# Substitutions in a minibinder against a Variovorax cysteine-rich secretory protein

The surface this binder covers is made almost entirely of loops, with a glycine-rich stretch lying near another that carries hydrophobic side chains. It belongs to a cysteine-rich secretory protein family protein from Variovorax sp. 770b2. All structures and outcomes here are computed predictions, untested by experiment.

Target: MAPIAPVAPAAPAVAPATPPATSSTDLPKTAFQQEALDAHNKARAEEGKGLSSLKWSAKLQTDAQAWADQCAFSHQVPAGEGQNLFATSKPTATASEAVHDWMTEKAGYTYGAAGGTCVPGKMCGHYTQVIWQDTTEVGCAVKTCETMKDGISPGTILVCNYSPAGNFIGRPPYRAQ

Starting binder, 65 residues: MKKLVKEIVEKAPMHRDAFKEMVRDIMKENGLSKKQQRELLQMAKKAFKKEGFILSDELIEEILK

A model of the two together, with the target as the first chain:
Amino acid sequence: MAPIAPVAPAAPAVAPATPPATSSTDLPKTAFQQEALDAHNKARAEEGKGLSSLKWSAKLQTDAQAWADQCAFSHQVPAGEGQNLFATSKPTATASEAVHDWMTEKAGYTYGAAGGTCVPGKMCGHYTQVIWQDTTEVGCAVKTCETMKDGISPGTILVCNYSPAGNFIGRPPYRAQ
Amino acid sequence: MKKLVKEIVEKAPMHRDAFKEMVRDIMKENGLSKKQQRELLQMAKKAFKKEGFILSDELIEEILK
Repeated sequence: MAPIAPVAPAAPAVAPATPPATSSTDLPKTAFQQEALDAHNKARAEEGKGLSSLKWSAKLQTDAQAWADQCAFSHQVPAGEGQNLFATSKPTATASEAVHDWMTEKAGYTYGAAGGTCVPGKMCGHYTQVIWQDTTEVGCAVKTCETMKDGISPGTILVCNYSPAGNFIGRPPYRAQ
Repeated sequence: MKKLVKEIVEKAPMHRDAFKEMVRDIMKENGLSKKQQRELLQMAKKAFKKEGFILSDELIEEILK
């Protein structure tokens, strides 16, 4: 008995590869963490340079928390990570407060393709890291410290880590459009 | 060497050409050999990391040319 010869269906198109899940497994878990992500992304959007939104990173948050727990007002980061620090004598600190403070440095910064300039005697490096175009991820932590090394005691330290790191000397935070 | 590292970090401009000029001037004024210049820049790299900045190997080699 001969089989019925069906019309062969068109070869199935290879299904488009499902894009990798983005950030869905690395979401802020606390109100503080959500505020930190939102404050960064608000600042980046307001820069008006087409900067992408950062994604949250549980790894960067863990690294930031490990450093914040040392209660030391100094930088320590894994290779390839950037870091911003904020400290206050208050027993608490918000992520919006820290990002706002960092963004005030924009007033002393003048963009340039070879890295720009900062008013002598001022800091601009917190601002440039917040808006660093090639940075894609952020994670932040906060710690209330009775004693803080190299800083205000008592006080609160807020630490944000970034990946890929920004703030390469002689490189601009974003490319001119 | 520690004094020179501190000077570099405290005075560092963000602009690439200004940074190179400042570092080269410091090295020339102090009569540093090529070996000492490389040692100074490696120490500065570590010091900049503590300040939240990256002094890249690419820029170090450019300065040493």

Each variant is made from, and compared with, the best design so far, called the working design. Substitutions are always in the binder.

## Methionine 14 to asparagine, leucine 55 to tyrosine, glutamate 58 to tryptophan

What follows from one polar and two aromatic replacements?

Result: Predicted affinity falls sharply, and no reliable pose emerges. Binder Met14 had packed on target Tyr109, Leu55 grazed target Ile169, and Glu58 formed a salt bridge with target Arg171. Tryptophan cannot supply that charge, though any of the substitutions could be responsible.

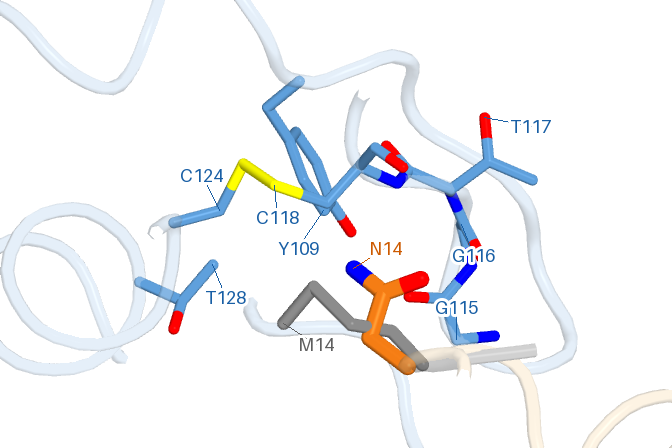
Methionine 14 to asparagine, laid onto the earlier pose near target Tyr109, with the old side chain gray, the new orange and target residues blue. Here and below, any dashes link polar atoms that lie close in one sampled model; only those that persist from model to model count as bonds in the text.

## Arginine 16 to valine, phenylalanine 19 to valine, phenylalanine 53 to leucine

How do smaller aliphatic side chains fare?

Result: The modelled interaction gets much weaker, with no dependable placement. Both phenylalanines had rested on target Ile169, and Arg16 on target Ala114 and Gly170. The smaller replacements may leave these surfaces poorly covered.

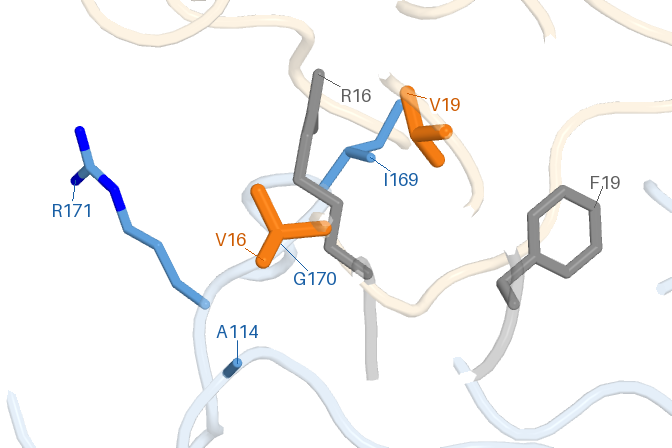
Arginine 16 and phenylalanine 19 to valine, with target Ala114 and Ile169.

## Arginine 16 to asparagine, glycine 52 to leucine

What happens when these two loop positions change?

Result: Predicted affinity decreases steeply, and the pose is uncertain. Removing Arg16's positive charge near target Arg171 might seem helpful, but its packing is also at stake. Binder Gly52 had hydrogen-bonded to target Asn167 through its backbone, which leucine may constrain.

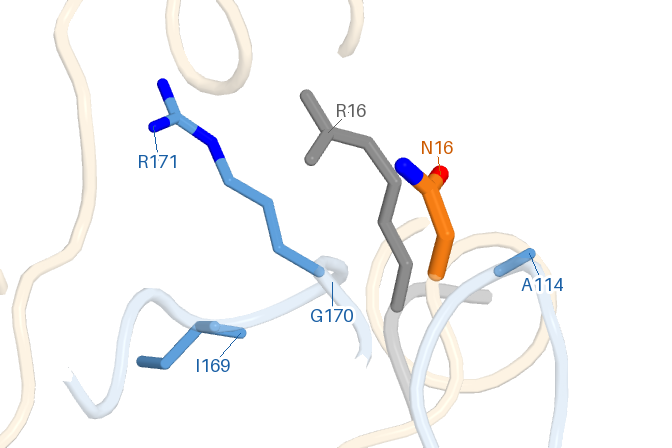
Arginine 16 to asparagine, with target Ala114 and Arg171.

## Methionine 14 to glutamate, histidine 15 to asparagine, arginine 16 to methionine

What comes of replacing three neighbors where helix 1 ends?

Result: Predicted affinity drops far, and the binder cannot be placed reliably. The original trio made backbone hydrogen bonds to target Gly170, Gly116 and Ala114, respectively. Changing all three side chains may unsettle that arrangement.

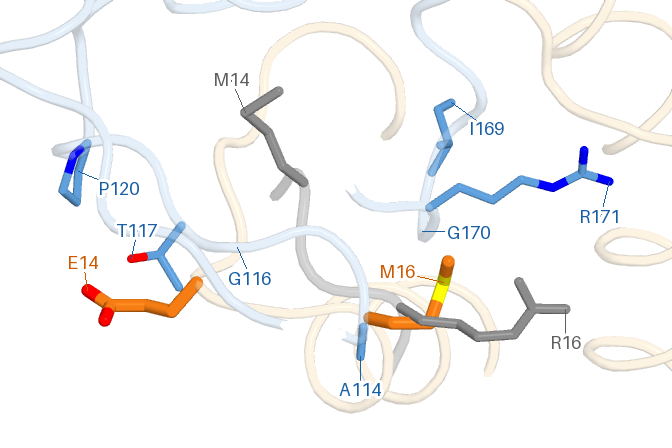
Methionine 14 to glutamate and arginine 16 to methionine, laid onto the earlier pose near target Ala114 and Gly170.

## Glutamate 51 to glutamine, glycine 52 to tyrosine, isoleucine 54 to tryptophan

What does added bulk do just beyond helix 3?

Result: The modelled interaction gets weaker. Binder Tyr52 adds packing on target His75, Met123, Gly125 and His126, while Trp54 keeps target Phe168 and reaches Val77 and Ala165. Their backbone hydrogen bonds survive, and position 51 still just brushes target His75. These richer contacts do not explain the decline.

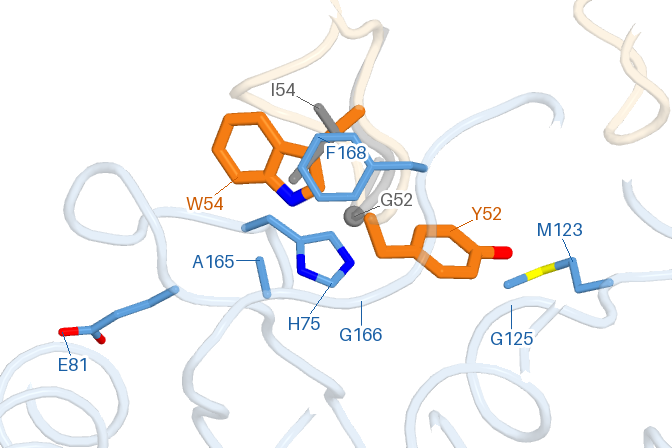
Isoleucine 54 to tryptophan and glycine 52 to tyrosine, with target His75, Met123 and Phe168.

## Alanine 12 to phenylalanine

How does a ring in helix 1 affect the design?

Result: Predicted affinity rises. Binder Ala12 had no steady contact, whereas Phe12 reaches target Ile169, joining Phe19, Phe48, Phe53 and Leu59. The ring probably buries more of that hydrophobic side chain. This variant becomes the working design.

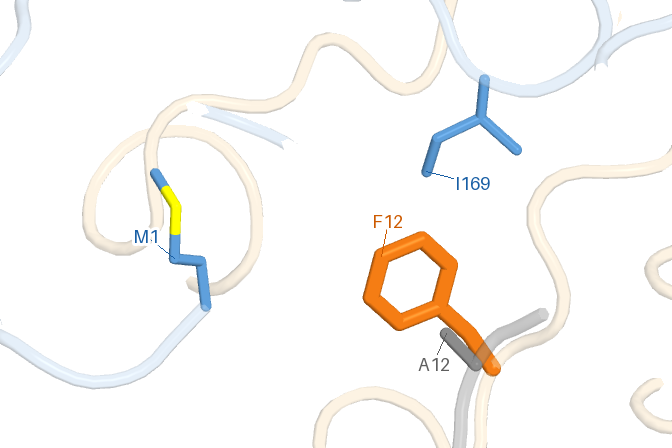
Alanine 12 to phenylalanine, with target Ile169.

## Methionine 14 to glutamate, aspartate 25 to glutamate, phenylalanine 53 to tyrosine

What do two glutamates and an added hydroxyl bring?

Result: Predicted affinity decreases greatly. Binder Glu14 keeps the backbone bond to target Gly170 but loses methionine's packing on Tyr109. Tyr53 hydrogen-bonds to target Gly125 instead of packing on it, and position 25 still makes no steady contact. Lost packing or a partly buried hydroxyl could be costly.

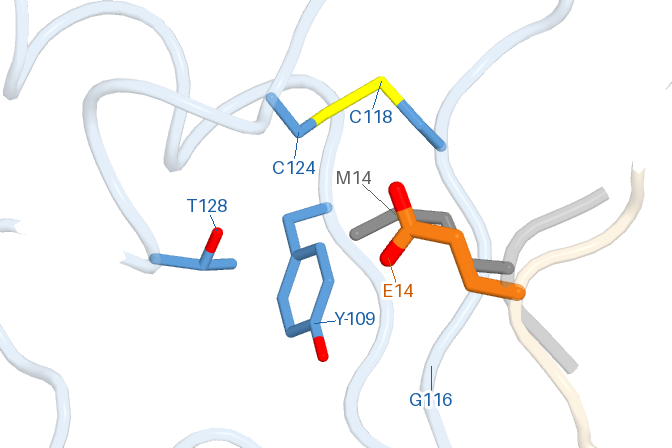
Methionine 14 to glutamate, with target Tyr109.

## Phenylalanine 48 to arginine

What does a positive charge do here in helix 3?

Result: The modelled interaction weakens drastically, leaving no trustworthy pose. Binder Phe48 had packed on target Ile169. Arginine likely disrupts the hydrophobic cluster there, since its charge is expensive to bury.

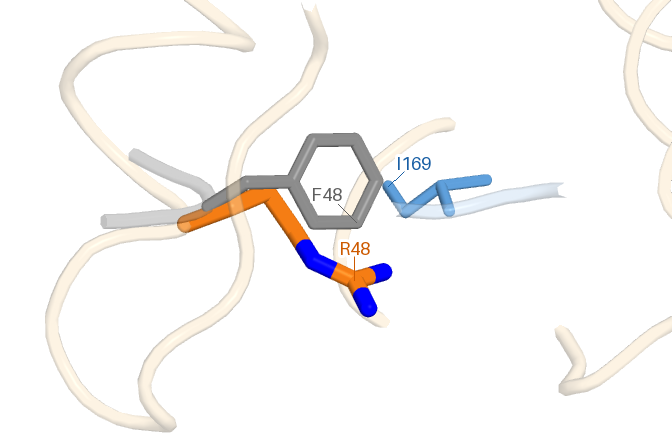
Phenylalanine 48 to arginine, laid onto the earlier pose beside target Ile169.

## Methionine 14 to glutamate, glutamine 36 to glutamate, serine 56 to proline

How does a loop proline fare alongside two glutamates?

Result: Predicted affinity increases, and the pose shifts. Binder Glu14 trades target Tyr109 and Gly170 for Pro120. Pro56 keeps serine's contact with target Phe168 and adds Ile169, perhaps also stiffening the loop. Position 36 has no steady contact either way.

Binder His15 and Arg16 give up their backbone bonds to target Gly116 and Ala114, while Pro13 gains one to target Cys118 and Phe12 reaches target Met123. Glu14 also appeared in two much weaker variants, so context seems to matter. All three substitutions enter the working design.

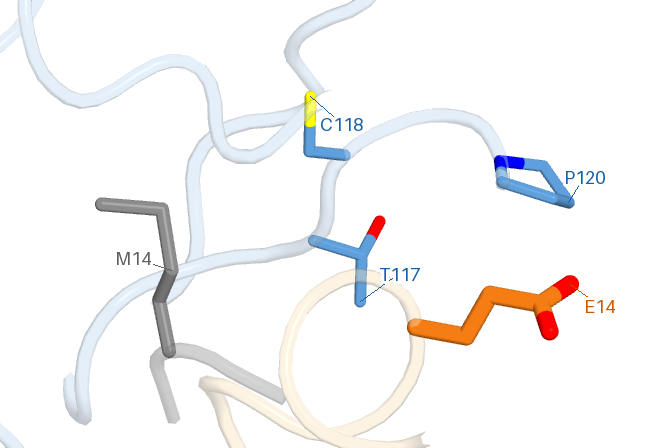
Methionine 14 to glutamate, with the old binder laid onto the new pose near target Cys118 and Pro120.

## Histidine 15 to asparagine, phenylalanine 53 to tyrosine

What follows from an amide in helix 1 and a hydroxyl in the loop?

Result: Predicted affinity falls a long way. Binder His15 had no steady contact in this design, while Asn15 hydrogen-bonds to target Gly115 and Gly116. Tyr53 bonds to target Gly125 but loses phenylalanine's packing on Met123. The pose moves, and binder Pro13 leaves target Cys118. Both variants with Tyr53 fare poorly, casting suspicion on the hydroxyl without isolating it.

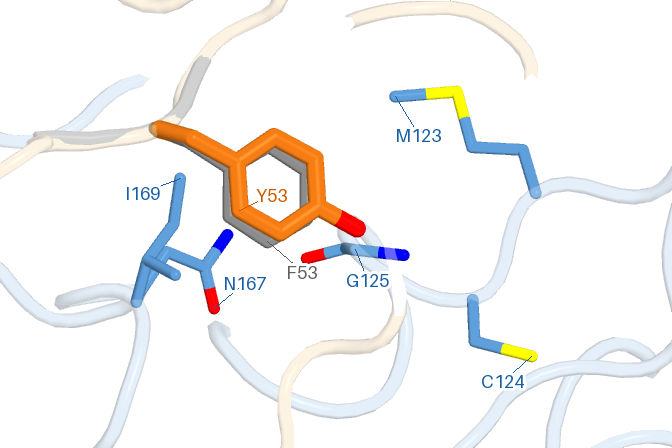
Phenylalanine 53 to tyrosine, with target Met123, Gly125 and Ile169.

## Arginine 16 to methionine, alanine 18 to asparagine

What happens when the loop after helix 1 changes this way?

Result: The modelled interaction gets stronger. Binder Arg16 had hydrogen-bonded to the backbone of target Gly115 and Met123. Met16 instead packs on both, plus Gly116 and Thr117, its flexible chain plausibly suiting exposed glycines. Position 18 has no steady contact before or after. The pair joins the working design, with neither singled out.

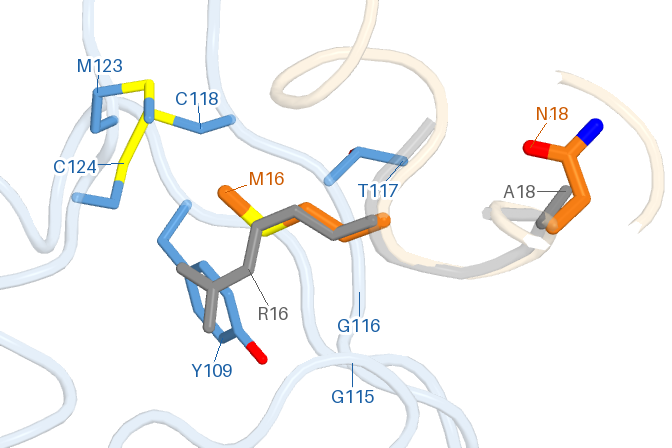
Arginine 16 to methionine and alanine 18 to asparagine, with target Gly115, Gly116, Thr117 and Met123.

## Leucine 59 to tyrosine

What does an aromatic side chain do in helix 4?

Result: Predicted affinity is essentially unchanged. Binder Tyr59 keeps leucine's packing on target Ile169 and adds Gly170, but Pro56 loses its own Ile169 contact. Elsewhere, binder Asp17 gains a hydrogen bond to target Ala113. Gains and losses may cancel, and Leu59 stays.

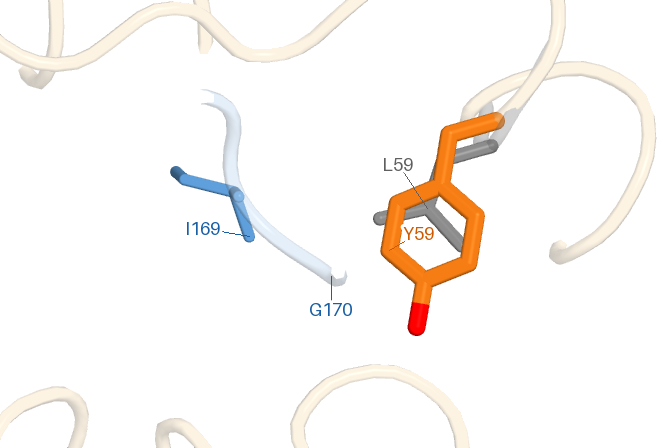
Leucine 59 to tyrosine, with target Ile169 and Gly170.

## Phenylalanine 19 to asparagine

How does a small amide fare in helix 2?

Result: The modelled interaction gets far weaker. Binder Phe19 lay against target Ile169, whereas Asn19 only skims it, along with Ala114 and Gly170. Asparagine is probably too short and polar to complete the cluster.

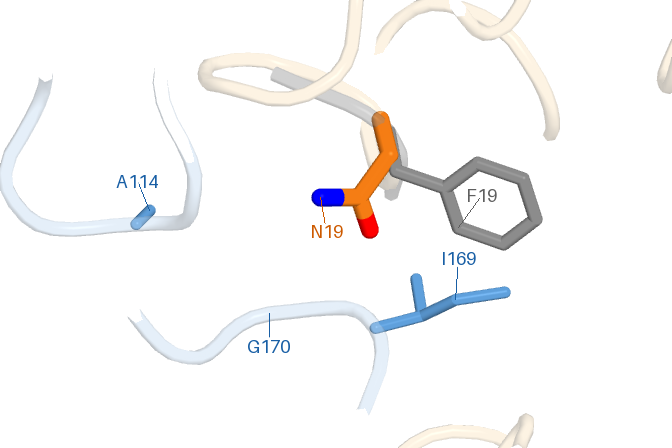
Phenylalanine 19 to asparagine, with target Ala114, Ile169 and Gly170.

## Methionine 16 to arginine

What happens if arginine returns while binder Asn18 remains?

Result: Predicted affinity holds about level. Arg16 exchanges most of methionine's packing for hydrogen bonds to target Gly115, Met123 and Thr128. Either chemistry appears acceptable, so the earlier gain may owe something to Asn18, for reasons the contacts do not show. Met16 is retained.

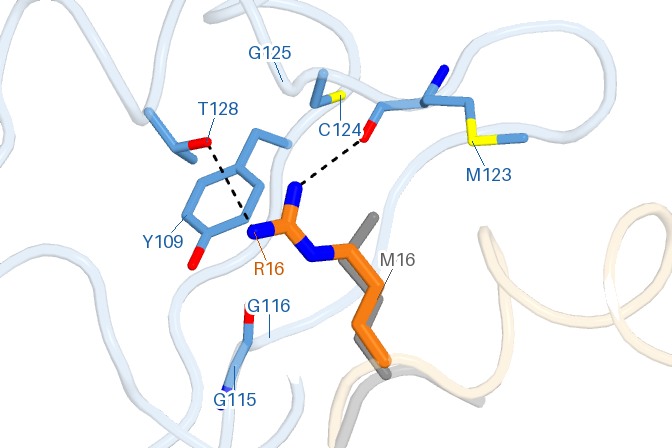
Methionine 16 to arginine, with target Gly115, Met123 and Thr128.

## Glutamate 14 to aspartate, aspartate 17 to serine, lysine 49 to alanine

What comes of shortening three side chains?

Result: Predicted affinity decreases sharply. Binder Asp17 had packed along the target's glycine-rich loop and hydrogen-bonded to the backbone of Ala114, Gly115 and Gly116. Ser17 keeps only the backbone bond to Gly116. Asp14 scarcely reaches target Pro120, and position 49 still grazes target His75. Losing the carboxylate that suited those backbone amides is a plausible, unisolated cause.

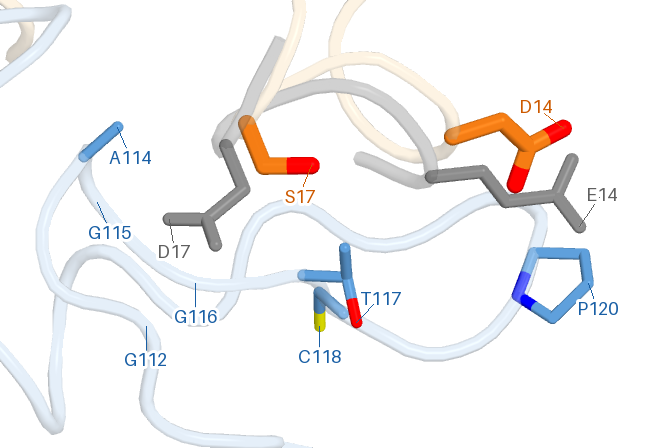
Aspartate 17 to serine and glutamate 14 to aspartate, with target Ala114, Gly115, Gly116 and Pro120.

## Phenylalanine 12 to isoleucine, phenylalanine 19 to glutamine, leucine 59 to isoleucine

How do two isoleucines and an amide fare across three helices?

Result: The modelled interaction weakens greatly, and no convincing pose is found. All three original side chains packed on target Ile169, Phe12 also on Met123. Removing two rings probably dismantles the cluster, consistent with the effect of Asn19 alone.

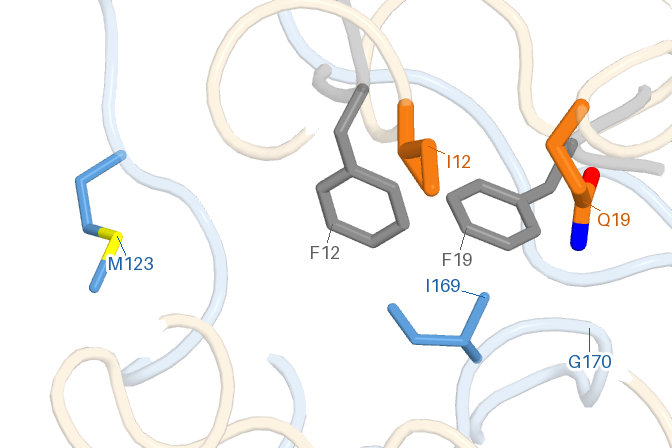
Phenylalanine 12 to isoleucine and phenylalanine 19 to glutamine, with target Met123 and Ile169.

## What the target wants from a binder

The best design carries Phe12, Glu14, Met16, Asn18, Glu36 and Pro56. Its predicted affinity is far above that of the start, and its interface is modelled with confidence.

Final binder: MKKLVKEIVEKFPEHMDNFKEMVRDIMKENGLSKKEQRELLQMAKKAFKKEGFILPDELIEEILK

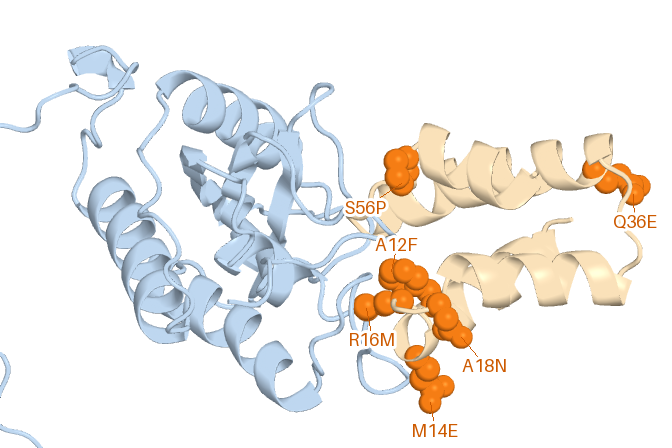
The final complex, with the target pale blue, the binder pale orange and side chains that differ from the start as orange spheres.

The predictions favor a hydrophobic cluster around target Ile169 and Met123, built from phenylalanines at binder positions 12, 19, 48 and 53. Single substitutions support the first three. Binder Pro56 adds packing, and position 59 accepts leucine or tyrosine.

Around this cluster, the favored design recognizes the target's backbone: binder Ile54 pairs with Asn167 and Ile169, Pro13 with Cys118, and Asp17 with the glycine-rich loop. Binder Glu58 pairs its charge with target Arg171, and position 16 suits a long side chain, methionine or arginine.

The predictions argue against polar or charged replacements at binder positions 19 and 48. Less conclusively, they disfavor tyrosine at 53, shorter side chains at 14 and 17, and added bulk at 52 and 54, even when it brings more contacts.